The binder, a nanobody, covers a surface of a UPAR/Ly6 domain-containing protein from Tribolium castaneum where β-strands lie between a helix and several loops. The surface combines nonpolar side chains with a cluster of acidic ones. All structures here are models, and every effect on binding comes from a calculation rather than from the bench.

Target sequence: MARVYSLKCYYCGSENCESPSEDNCDEEETYCVAVKIDPEKKDTDYVTAMGCATENIAKSTCRDVKQRGEGNCYDCQEDLCNEKLPELK

Starting nanobody: QVQLVESGGGLVQAGASLRLSCAASGSISDSSFSSMGWYRQAPGKQRELVAAIDSRKGEINYADSVKGRFTISRDRAKNMVYLQMNSLKPEDTAVYYCNFFSFGTSGVINSWGQGTQVTVSS

Numbering runs sequentially along each chain, not by an antibody scheme. At the start, the binder's CDR1 and CDR2 gather around target Tyr11, with binder Arg56 reaching the acidic Asp23 and Glu29 of the target. CDR3 lies across target Val47 and Ala49 and along the helix, from Ile57 to Arg68.

All substitutions are in the binder. Each mutant is made from and compared with the parent sequence, the best design up to that point, and its substitutions carry forward only if it replaces that parent.

## Mutant 1: CDR3

With F103L and V108Y, the nanobody is predicted to bind better, and this mutant becomes the parent sequence. Phe103 packs against target Val33, Ala49, Ile57 and Thr61, which the smaller leucine only grazes. Tyr108 keeps valine's contacts, adds packing on target Asp64 and Arg68, and hydrogen-bonds to target Glu70. Its longer reach may outweigh the looser fit at 103, though neither substitution is tested alone.

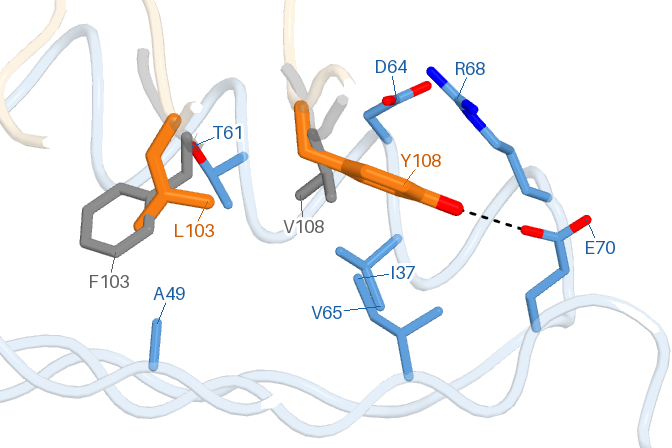
V108Y and F103L near target Ile37, Thr61, Asp64, Arg68 and Glu70, with old side chains gray, new ones orange and target residues blue. Dashes in these pictures mark polar contacts in a single prediction; the text follows the consensus of the predictions, so the two can differ.

## Mutant 2: CDR1 and CDR3

S32V with G104Y is predicted to bind worse. Position 32 trades contact with target Ile57 for Gly51. Despite its large ring, Tyr104 only brushes target Thr61, and binder Tyr108 loses its backbone hydrogen bond to target Asp64. Bulk at 104 may disturb how the loop lies along the helix.

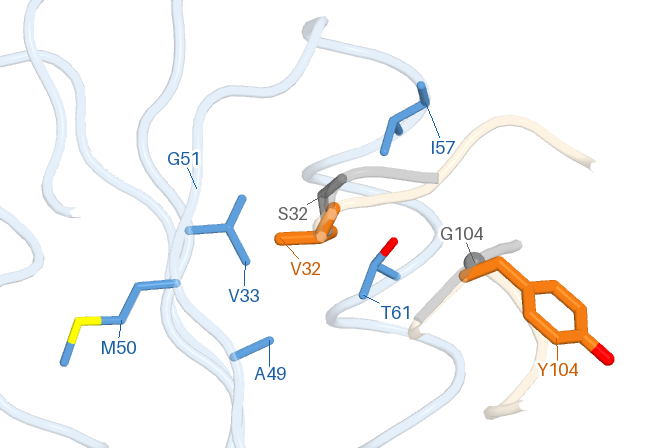
S32V and G104Y near target Gly51, Ile57 and Thr61, with the old binder laid onto the new pose.

## Mutant 3: CDR3

G104S, T105D and Y108V together give better predicted binding and form the new parent sequence. Ser104 makes a backbone hydrogen bond to target Thr61, where glycine had only faint contact. Asp105 keeps the backbone bond to target Ser60 but gives up threonine's packing on target Asn56 and Ile57. Val108 loses tyrosine's extra contacts yet retains the backbone bonds to target Asp64 and Arg68. Backbone placement may therefore matter more here than side-chain coverage.

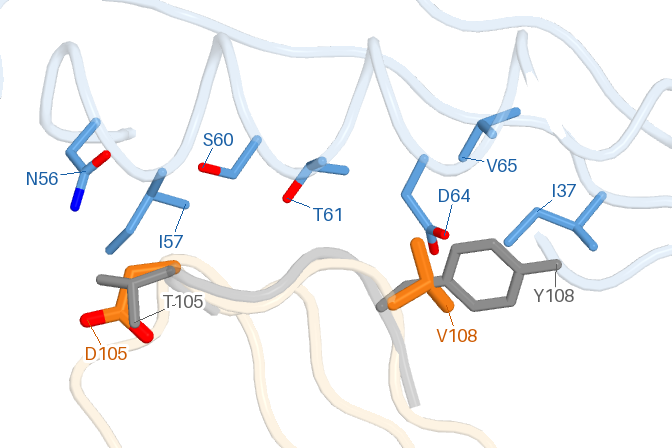
Y108V and T105D beside target Ile37, Asn56, Ile57, Ser60 and Asp64.

## Mutant 4: CDR3

The mutant carrying G107K, V108N and N110W is predicted to bind far worse. It has no reliable modelled pose, so only the old contacts offer clues. Gly107 sits near the target helix, Val108 rests on target Ile37, and Asn110 skims target Val47. Lysine and tryptophan may crowd these places, while polar asparagine is a poor partner for isoleucine.

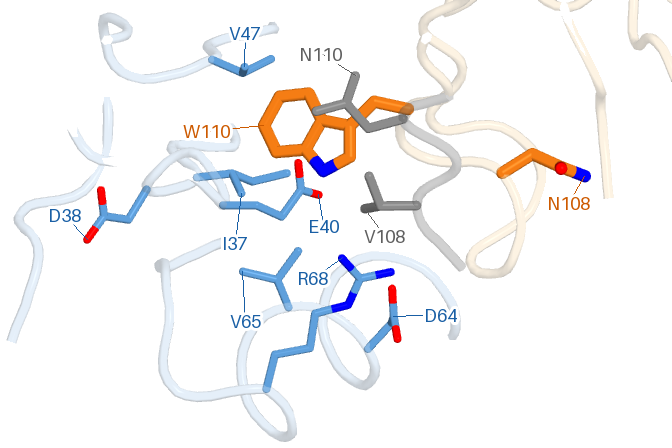
V108N and N110W laid onto the earlier design's pose, near target Ile37, Val47, Asp64 and Arg68.

## Mutant 5: CDR1 and CDR2

Predicted binding is far worse after F33D, D54H and R56Y, and the model settles on no convincing complex. All three original residues contact target Tyr11. Aspartate puts a charge where Phe33 offers a nonpolar ring, histidine replaces a hydrogen-bonding aspartate, and tyrosine cannot reproduce Arg56's salt bridges to target Asp23 and Glu29. Any of these could be responsible.

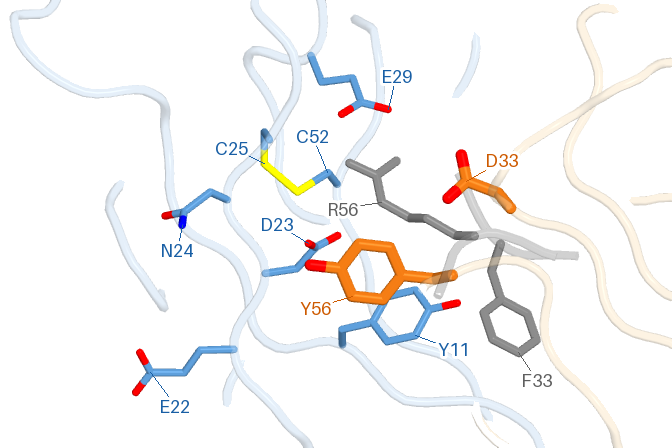
R56Y and F33D laid onto the earlier design's pose, near target Tyr11, Asp23 and Glu29.

## Mutant 6: all three CDRs

Combining S35T, K57H, I60T and S106T yields a mutant predicted to bind better, which takes over as the parent sequence. Thr35 hydrogen-bonds to the backbone of target Gly13, where serine had no steady partner. His57 still packs on target Tyr11, and a hydrogen bond to target Asp23 replaces lysine's salt bridge there and its bond to the target Glu22 backbone. Binder Thr60 makes no lasting contact, and Thr106 just grazes target Ser60. Positions 35 and 57 are thus the likelier contributors.

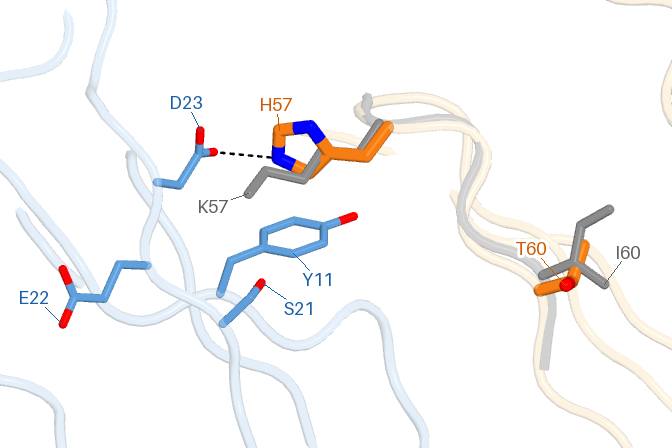
K57H and I60T, shown with target Tyr11, Ser21, Glu22 and Asp23.

## Mutant 7: CDR1 and CDR2

The pair S31Y and D54Y is predicted to bind worse. Tyr31 finds no stable partner. Asp54 packs on and hydrogen-bonds to target Tyr11, whereas Tyr54 turns to target Gly13 and Glu15. Binder His57 also loses Tyr11, and Thr35 loses its bond to the target backbone, suggesting that the new contacts do not repay the disruption.

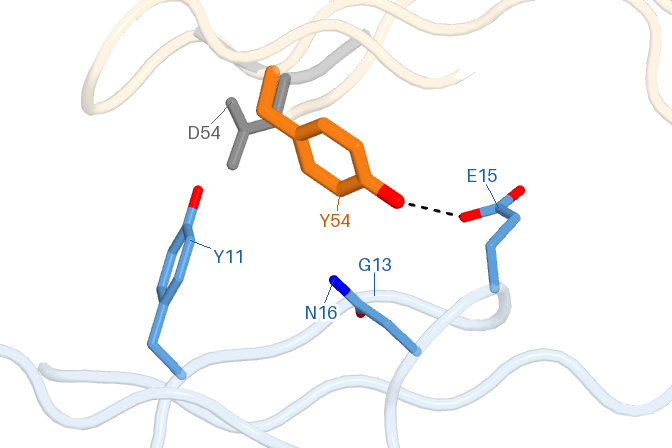
D54Y among target Tyr11, Gly13, Glu15 and Asn16.

## Mutant 8: CDR1 and CDR2

S32H, T35S and E59I make predicted binding worse. His32 packs on target Ile57 and Ile59 on target Tyr11, both firmer contacts than before. Ser35, however, lacks the hydrogen bond to target Gly13. Threonine's methyl group may help orient the hydroxyl, although the other substitutions could equally account for the decline.

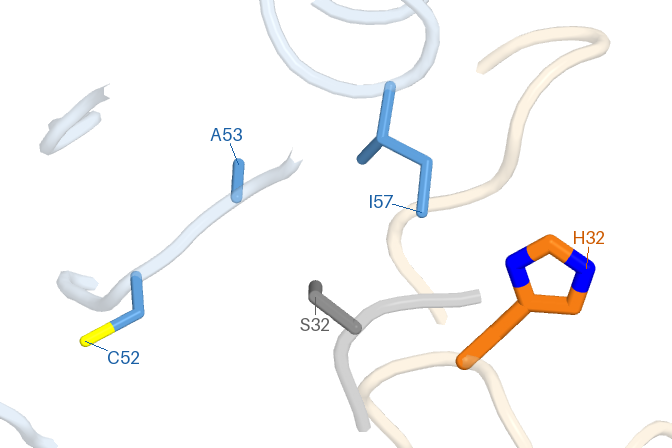
S32H beside target Cys52, Ala53 and Ile57.

## Mutant 9: CDR2 and CDR3

With N61L, L103H and S104Y, the design is expected to bind far worse, and its placement on the target is uncertain. Binder Asn61 has only marginal contacts to lose. Leu103, by contrast, packs on target Val35 and Thr61, a setting that probably suits polar histidine less well. Tyrosine again adds bulk at 104, beside the helix.

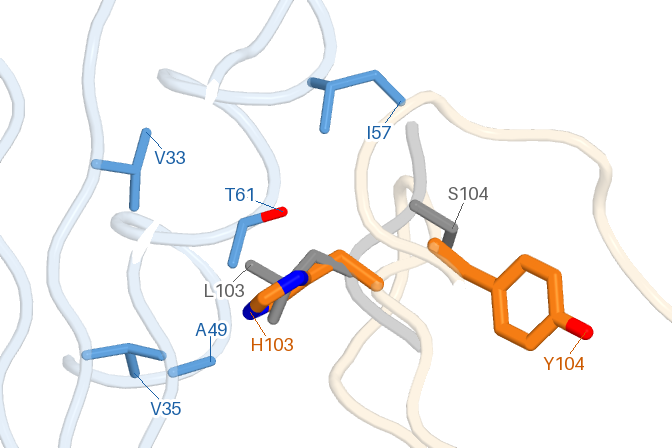
L103H and S104Y with target Val33, Val35, Ala49, Ile57 and Thr61.

## Mutant 10: all three CDRs

S31M, D54F, E59L and S104L produce a mutant predicted to bind far worse. Met31 has no steady contact. Phe54 and Leu59 both pack on target Tyr11, but phenylalanine cannot supply aspartate's hydrogen bond. Leu104 loses the backbone bond to target Thr61, and binder Thr35 loses its bond to target Gly13. Added packing, even with new salt bridges elsewhere, apparently fails to compensate.

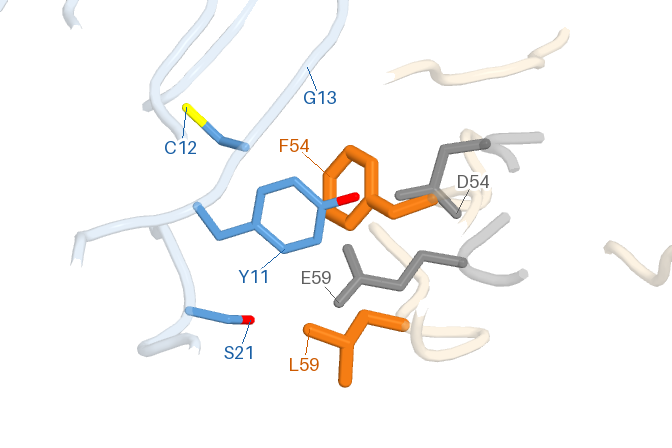
D54F and E59L near target Tyr11, Cys12, Gly13 and Ser21.

## Mutant 11: all three CDRs

F33L, E59R, S102G and T106G leave predicted binding about the same, so the parent sequence stays. Leu33 keeps target Tyr11 while exchanging Gly13 and Ala49 for Met50 and Gly51. Arg59 gains a hydrogen bond to target Ser21, and the glycines replace residues with little or no contact. Binder Thr35 and Ser104 both lose their hydrogen bonds to the target, so neither bond appears indispensable.

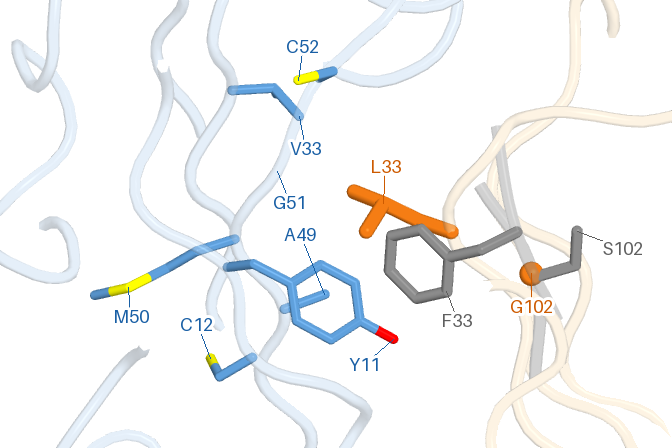
F33L and S102G with target Tyr11, Ala49, Met50 and Gly51.

## Mutant 12: all three CDRs

A mutant with S32E, R56I and L103G is predicted to bind far worse. Glu32 gains a backbone hydrogen bond to target Tyr11 but brings negative charge close to target Asp23, Asp26 and Glu29. Ile56 loses all of arginine's contacts, salt bridges included, so the acidic patch probably now repels the binder. Gly103 also has no side chain to pack on target Val35.

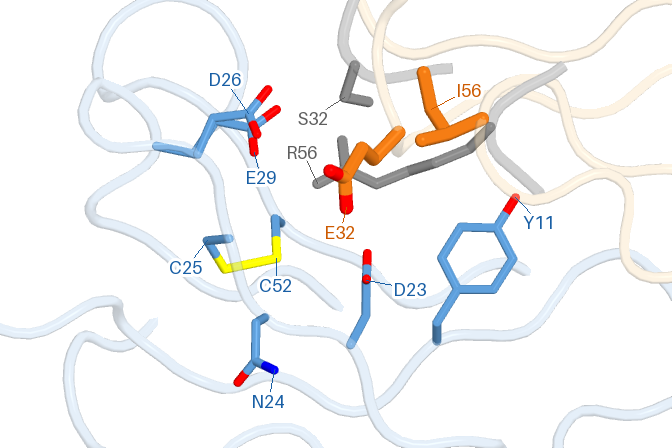
S32E and R56I near target Tyr11, Asp23, Asp26 and Glu29.

## Mutant 13: CDR1 and CDR3

Binding is predicted to be worse with F33L, S104G and D105T. Leu33 holds target Tyr11 and picks up Gly51 in place of Gly13 and Ala49. Gly104 shifts its backbone bond from target Thr61 to Ser60, and Thr105 regains packing on target Asn56 and Ile57. The contacts do not clearly explain the decline, though F33L's presence in the neutral mutant 11 points tentatively to CDR3.

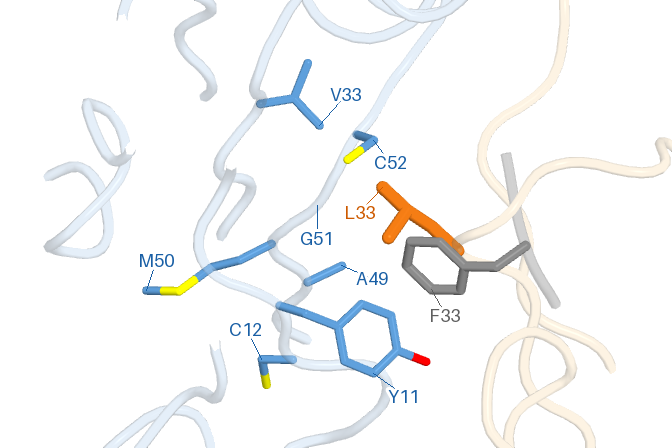
F33L beside target Tyr11, Ala49, Met50 and Gly51.

## Mutant 14: CDR2 and CDR3

The reversions H57K and S104G are together predicted to bind far worse. Lys57 packs on target Tyr11 and Asp23 without histidine's hydrogen bond. Gly104 loses the backbone bond to target Thr61, and binder Thr35 loses its bond to target Gly13. Those last losses are tolerated in mutant 11, so the contacts only partly account for so large a drop.

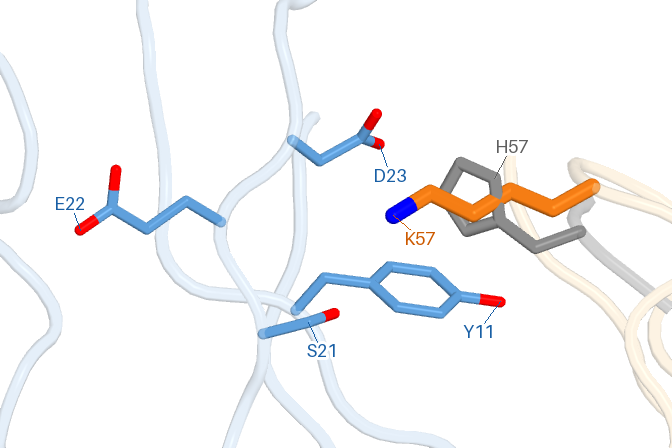
H57K near target Tyr11, Ser21, Glu22 and Asp23.

## Mutant 15: CDR2 and CDR3

Together, D54G, F101W, L103I and D105S are expected to bind worse. Gly54 no longer touches target Tyr11, although binder Glu59 now hydrogen-bonds to it. Trp101 keeps target Val47 and Ala49 but loses Ser14, Ile103 swaps target Val35 for Ile57, and Ser105 preserves the backbone bond to target Ser60. The missing aspartate at 54 is a plausible but unproven cause.

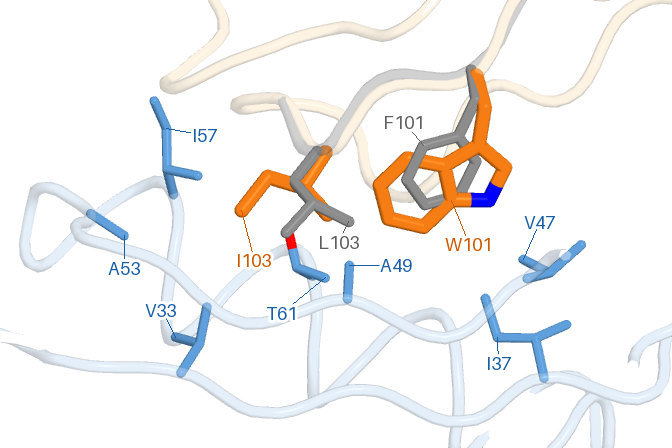
F101W and L103I with target Val47, Ala49, Ile57 and Thr61.

## Mutant 16: CDR2 and CDR3

D54R, L103N and G107K give far worse predicted binding, with no dependable pose. Arginine replaces the short acidic partner of target Tyr11 with a long basic one, asparagine removes the nonpolar surface facing target Val35, and lysine may not fit where Gly107 approaches the helix. Added positive charge is evidently not enough, even on an acidic target.

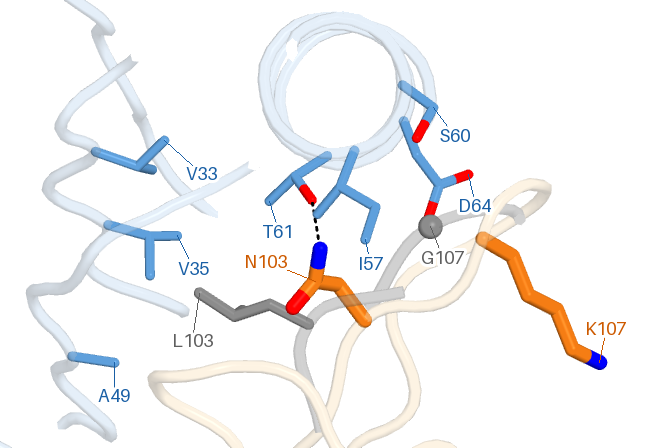
L103N and G107K near target Val35, Ser60, Thr61 and Asp64.

## Mutant 17: CDR2 and CDR3

With H57E, S104K and N110I, the nanobody is predicted to bind far worse and cannot be placed with confidence. Glutamate would face target Asp23, turning histidine's hydrogen bond into likely repulsion. Lysine adds length where Ser104 meets target Thr61. Asn110 only skims target Pro39 and Val47, so isoleucine's role is unclear.

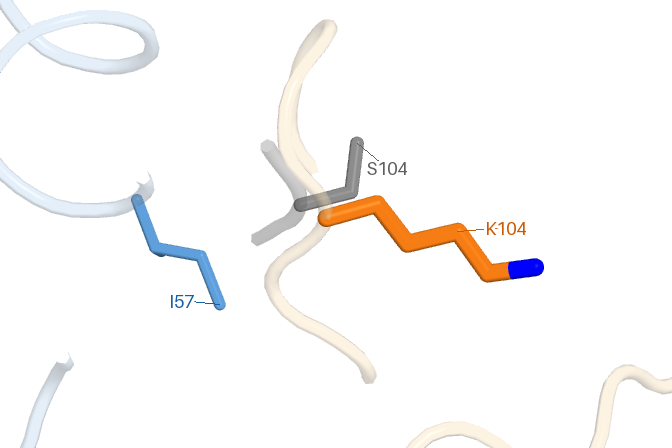
S104K beside target Ile57.

## Mutant 18: CDR1 and CDR3

S32N, T35D, S104E and D105G are predicted to bind far worse, and no trustworthy complex emerges. Ser32 has only light contacts to lose. Aspartate at 35 replaces a hydroxyl bonded to target Gly13 with a charge near the loop bearing target Glu15. A larger residue at 104 and a flexible glycine at 105 may unsettle the backbone bonds to target Thr61 and Ser60.

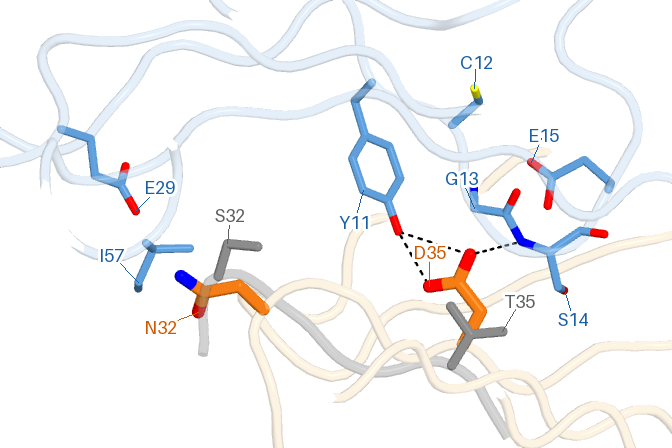
T35D and S32N with target Tyr11, Gly13, Glu15 and Glu29.

## The resulting design

Mutant 6 is the best design overall, predicted to bind far better than the start and with a confidently modelled interface. It carries S35T, K57H, I60T, F103L, G104S, T105D and S106T, while position 108 is back to valine.

Final sequence: QVQLVESGGGLVQAGASLRLSCAASGSISDSSFSTMGWYRQAPGKQRELVAAIDSRHGETNYADSVKGRFTISRDRAKNMVYLQMNSLKPEDTAVYYCNFFSLSDTGVINSWGQGTQVTVSS

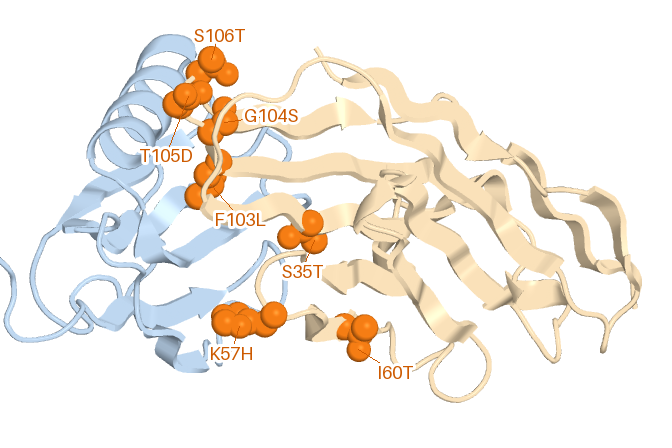
The whole final complex, with the target pale blue, the binder pale orange and side chains that differ from the start as orange spheres.

## What the target wants

Since every mutant combines substitutions, the preferences at single positions are inferences. Around target Tyr11, the predictions favor a nonpolar binder residue at 33 (phenylalanine, with leucine tolerated in one combination), aspartate at 54, arginine at 56 and histidine at 57. Arg56 and His57 also engage the target's acidic patch, and Thr35 reaches the backbone of target Gly13. In the binder framework, Tyr39 and Leu49 meet target Glu15 and Arg47 pairs with target Glu40, though none of them is varied.

In CDR3, the predictions favor nonpolar side chains against the target's strands: Phe101 on Val47 and Ala49, Leu103 on Val35, and Val108 on Ile37, with tyrosine also workable at 108. Along the helix they favor serine at 104, aspartate at 105 and glycine at 107, in a loop that makes backbone hydrogen bonds to target Ser60, Thr61, Asp64 and Arg68.

They disfavor acidic binder residues at 32, 33, 35 or 57, replacement of Asp54 or Arg56, glycine or polar residues at 103, and large side chains at 104 or 107. Extra hydrophobic packing is generally not predicted to help when it displaces the polar contacts around it.